Q: What is the target, and how does the starting design sit on it?

A: The target is a TusE/DsrC/DsvC family sulfur relay protein from Alphaproteobacteria, possibly just one domain of it. All structures here, and all gains or losses in binding, are computed rather than measured.

Q: These are the sequences.

Target: MTAVALKREEPTLLDDDGLITDFSFWTEELARELAREEGIGDLGETHWAVIRALRNEYERMAAISSMRNVCHQAGIDRRAINDLFGYCLVAWRVAGLPNPGEEAKSYLSGM

Starting binder, a 75-residue minibinder: SPDLDLEKIKKEKEEVLKKAKDPKLRRIIKRVFELKINAVESLREGKKNPKKLRREIRLTSKILKSLIEEVKKEN

Which parts meet?

A: The binder uses its second and third helices. From the second, Ile28, Val32 and Leu35 cover target Ser24, Phe25 and the Pro11–Leu13 loop. From the third, Glu56, Leu59, Thr60 and Ile63 gather around target Leu13. Binder arginines and lysines pair with target Asp16, Asp22, Glu33 and Glu37. Each variant is compared with the parent, the best design so far.

Q: What happens with V32I, R55P and E56R together?

A: Predicted affinity is far lower, and no reliable pose emerges. In the parent, Val32 touches target Phe25, Arg55 pairs with Glu37, and Glu56 hydrogen-bonds to the Leu13 backbone. A helix-disrupting proline and a charge reversal are both plausible causes, but neither is tested alone.

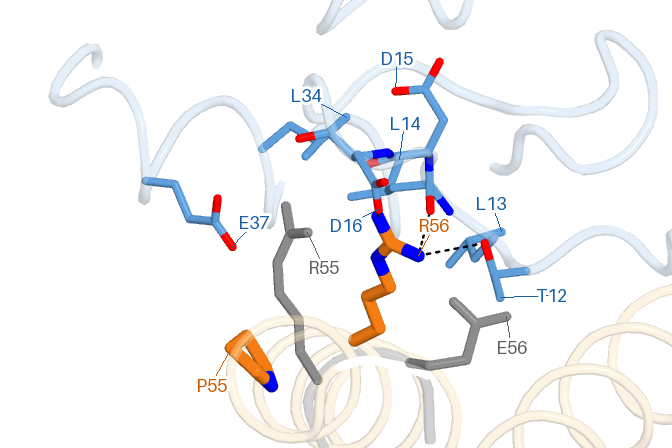
E56R and R55P near target Thr12–Asp16 and Glu37, with old side chains gray, new ones orange and target residues blue. Each close-up shows one of several predicted models, with close polar atoms joined by dashes; the text follows the consensus of the predictions, so the two can differ.

Q: And K47R, K48P and K62L?

A: This variant outperforms the parent in silico and replaces it. Leu62 gives up the lysine's salt bridge to target Glu33 but still rests against that residue. In the binder's loop, Arg47 grazes target Lys7, while Pro48 makes no lasting contact. Binder Arg58 also comes near the like-charged target Arg36. Proline may stiffen the loop and leucine may favor the helix, but the credit cannot be divided.

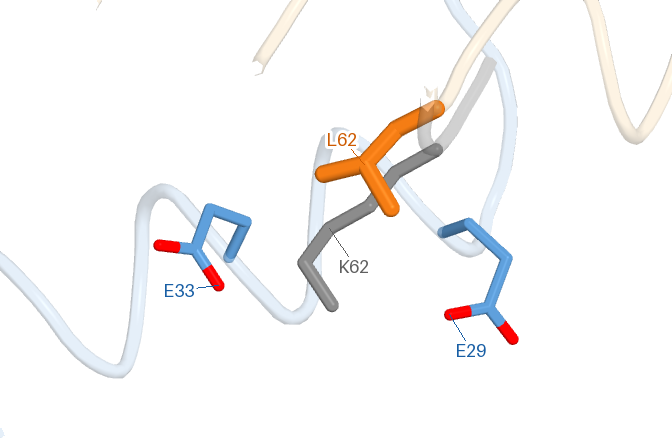
K62L beside target Glu29 and Glu33.

Q: What about F33S, in the second helix?

A: It is predicted to strengthen binding and is carried forward into the new parent. Neither Phe33 nor Ser33 has steady contact with the target, so the contacts do not explain the gain.

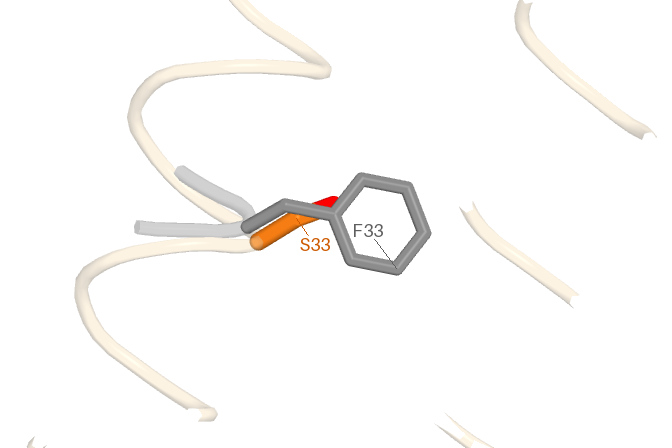
F33S, with no target residue near enough to draw.

Q: How does S66Q fare?

A: Predicted affinity is about the same, so the parent stays. Ser66, in the third helix, leans against target Thr27. Glutamine keeps that contact and hydrogen-bonds to Thr27 and the Glu29 backbone. Such bonds may merely replace ones to water.

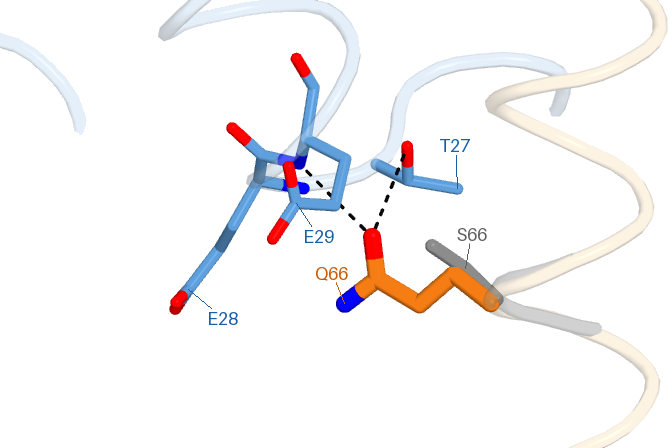
S66Q beside target Thr27, Glu28 and Glu29.

Q: And V32T?

A: It underperforms in silico. Val32 sits against target Phe25, whereas threonine hardly reaches it. The two are similar in shape, so a hydroxyl probably suits the aromatic ring less than a methyl does.

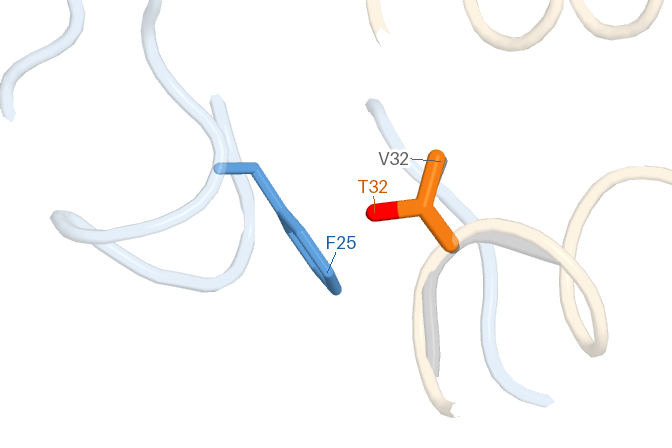
V32T next to target Phe25.

Q: What does I28M do?

A: Predicted affinity is lower. Ile28 rests on target Ser24, and methionine reaches Phe25 as well. Elsewhere, binder Glu56 gains a hydrogen bond to the target's Leu14 backbone, but Ser66 leaves Thr27. The replacement may shift how the helices sit.

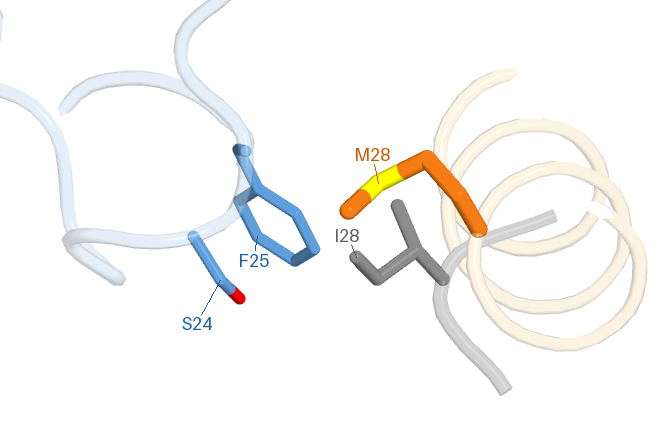
I28M beside target Ser24 and Phe25.

Q: What about R58I, in the third helix?

A: Modelled binding is essentially unchanged, and the mutation is not kept. Arg58 forms salt bridges with target Glu33 and Glu37, while isoleucine makes no steady contact. Those bridges apparently add little overall, perhaps because target Arg36 is nearby.

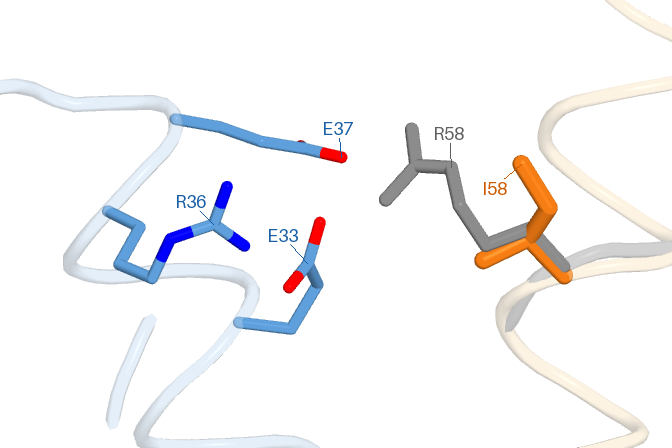
R58I near target Glu33, Arg36 and Glu37.

Q: And L59I?

A: The mutation is predicted to weaken binding. Leu59 nestles among target Leu13, Leu14, Leu30 and Glu33. Isoleucine keeps the leucines but loses Glu33, suggesting that shape matters here as well as hydrophobicity.

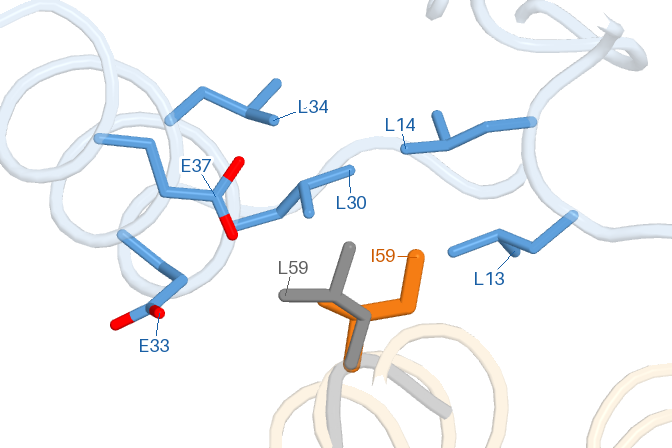
L59I among target Leu13, Leu14, Leu30 and Glu33.

Q: How does I28E compare?

A: It underperforms the parent in silico. Glutamate only brushes target Ser24 and Phe25. Binder Glu56 again gains the Leu14 backbone bond, but Ile63 loses target Leu30 and Ser66 loses Thr27. As with methionine, the changes spread, so Ile28 may help seat the binder.

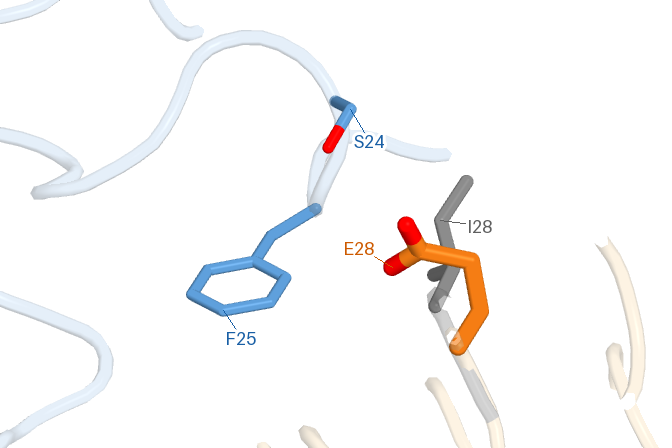
I28E beside target Ser24 and Phe25.

Q: What of I9V, V32I and I63L together?

A: Predicted affinity drops. Position 9, in the first helix, stays off the target, and Ile32 keeps the contact with Phe25. Ile63 touches target Leu13, Thr27 and Leu30; leucine adds Phe25 and Trp26, while binder Ile28 loses Ser24. The wider contact brings no net gain, though no single mutation can be blamed.

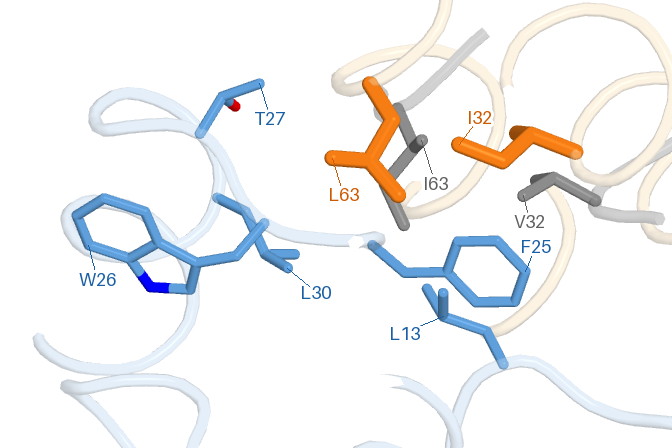
I63L and V32I near target Leu13, Phe25, Trp26, Thr27 and Leu30.

Q: And L35Q?

A: Weaker binding is predicted. Leu35 spans target Pro11, Thr12, Leu13 and Phe25. Glutamine keeps Phe25 and hydrogen-bonds to the Pro11 backbone, which probably does not repay the lost nonpolar contact. Binder Glu34 also ends up near target Glu10, a like charge.

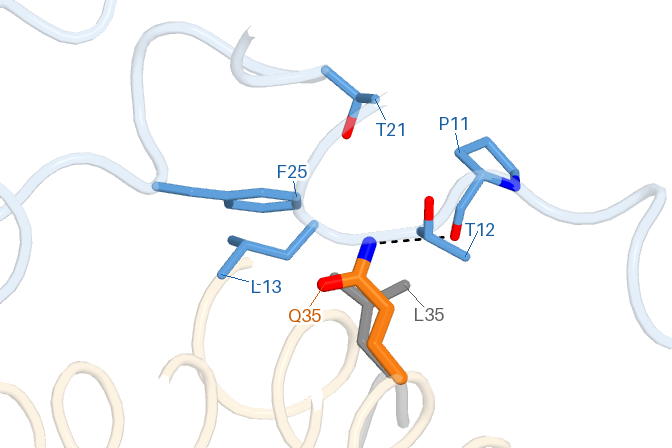
L35Q between target Pro11–Leu13 and Phe25.

Q: What happens with E45K, K52I and I63L?

A: The variant underperforms in silico. Position 45 stays clear of the target, and Ile52 forfeits the lysine's salt bridge to Asp16. Leu63 again extends to target Phe25 and Trp26, and binder Ser66 gains a hydrogen bond to Thr27. Both variants carrying I63L fall short, which casts suspicion on it without isolating it.

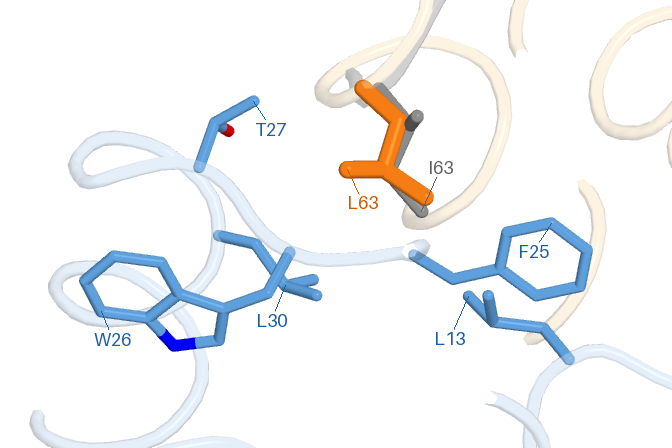
I63L among target Leu13, Phe25, Trp26, Thr27 and Leu30.

Q: How about L59Q?

A: Predicted affinity is lower. Glutamine retains target Leu30 and Glu33 but loses Leu13 and Leu14. It hydrogen-bonds to Glu37, while binder Arg55 and Arg58 lose their salt bridges to that residue. Like isoleucine, it seems to fill this largely nonpolar site less well than leucine.

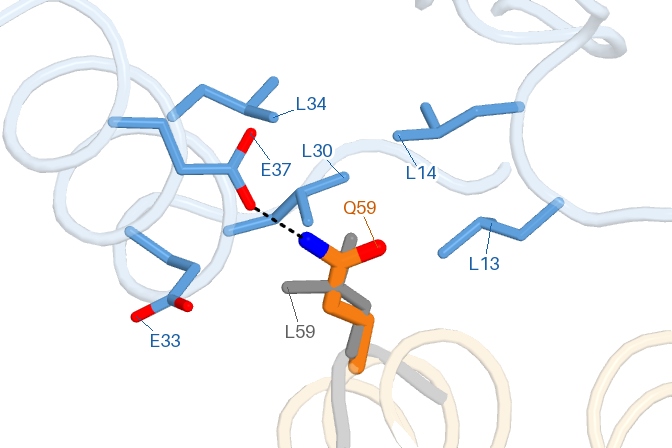
L59Q near target Leu13, Leu14, Leu30, Glu33 and Glu37.

Q: And E56I?

A: It is predicted to weaken binding sharply, leaving no dependable pose. Glu56 lies against target Thr12 and Leu13 and hydrogen-bonds to the Leu13 backbone. An isoleucine side chain cannot make that bond, which suggests it helps anchor the binder.

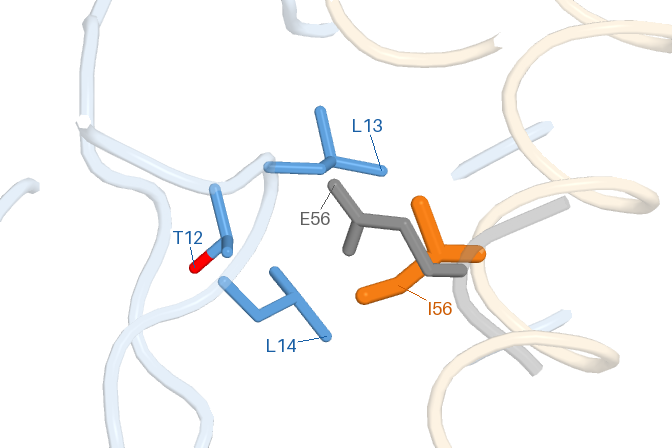
E56I laid onto the earlier design's pose, beside target Thr12, Leu13 and Leu14.

Q: What about R31L, E41L and E56S?

A: Predicted affinity is far lower, and the binder's placement is uncertain. The mutations remove Arg31's salt bridge to target Asp22, Glu41's to Lys7, and the glutamate that reaches the Leu13 backbone. Serine may be too short to substitute. This fits the other results at position 56, though the lost bridges could contribute.

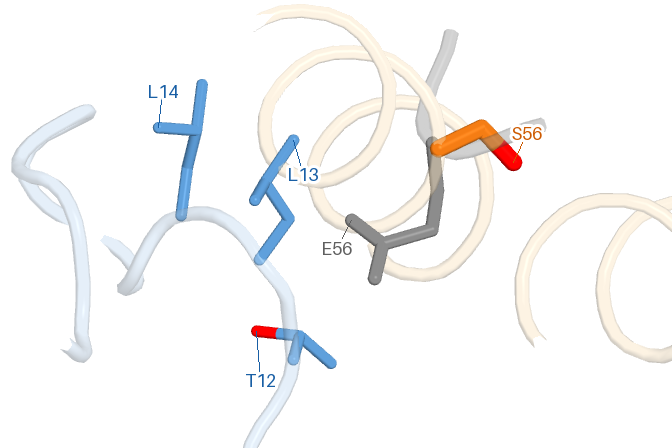
E56S laid onto the earlier design's pose, beside target Thr12, Leu13 and Leu14.

Q: How does I63Y do?

A: It underperforms by a wide margin in silico. Tyrosine trades target Leu30 for Phe25 and hydrogen-bonds to the Ser24 and Phe25 backbone. Binder Ile28 moves from Ser24 to Phe25, Leu59 loses Leu13, and Ser66 loses Thr27. The ring probably does not fit without displacing its neighbors.

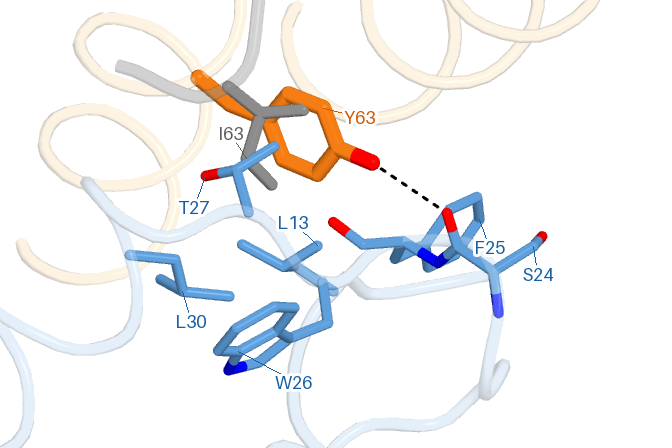
I63Y near target Leu13, Ser24–Thr27 and Leu30.

Q: And R47M, L59F and S66Y?

A: Much weaker binding is predicted. Met47 removes a positive charge near target Arg8, and Tyr66 touches Glu29 as well as Thr27. Phe59 adds target Leu34 and Glu37 to leucine's contacts. Binder Glu56 gains the Leu14 backbone bond, but Ile63 loses Leu30. Crowding by the rings is plausible, although the mutations are not separated.

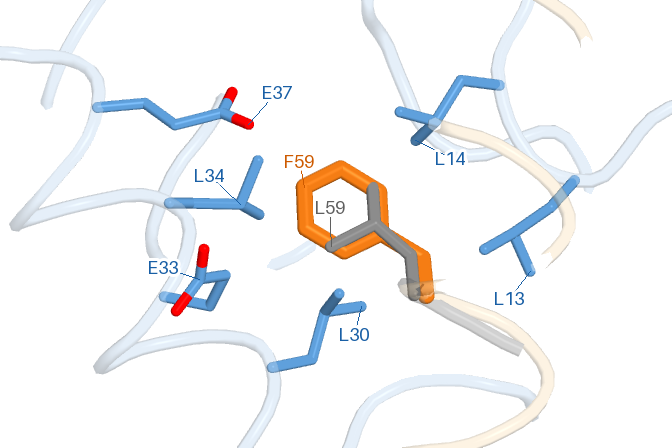
L59F among target Leu13, Leu14, Leu30, Glu33, Leu34 and Glu37.

Q: Which design is best overall?

A: The one carrying F33S, K47R, K48P and K62L. Its predicted affinity is far higher than the starting design's, and its interface is modelled with confidence.

Final binder: SPDLDLEKIKKEKEEVLKKAKDPKLRRIIKRVSELKINAVESLREGRPNPKKLRREIRLTSLILKSLIEEVKKEN

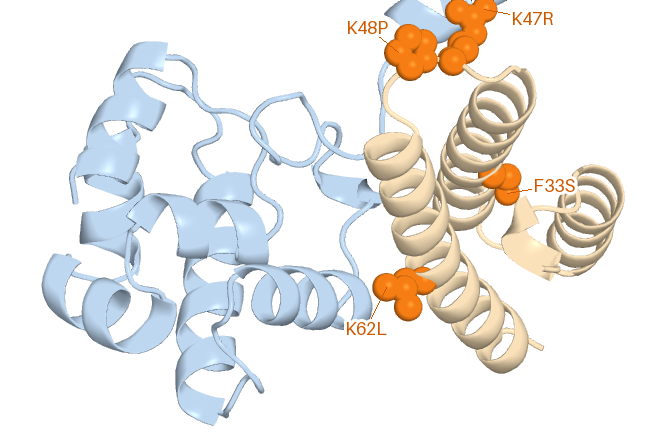
The final complex, with the target pale blue, the binder pale orange and side chains that differ from the start as orange spheres.

Q: What does this target want from a binder?

A: The predictions favor closely fitting aliphatic side chains over target Leu13, Phe25, Leu30 and their neighbors: isoleucine at binder positions 28 and 63, valine at 32, and leucine at 35 and 59. They strongly favor glutamate at 56, bonded to the target's Leu13 backbone.

The periphery looks more tolerant. Position 58 can lose its salt bridges, 66 accepts glutamine, and serine is preferred to phenylalanine at 33. Arg47, Pro48 and Leu62 are favored as a set. The salt bridges from 31, 41, 52 and 55 are never tested alone, so their value is uncertain.

The predictions argue against replacing Glu56, putting polar residues at 28, 32, 35 or 59, and placing a bulky ring at 63 or possibly 59. Extra contacts alone are no sign of higher predicted affinity.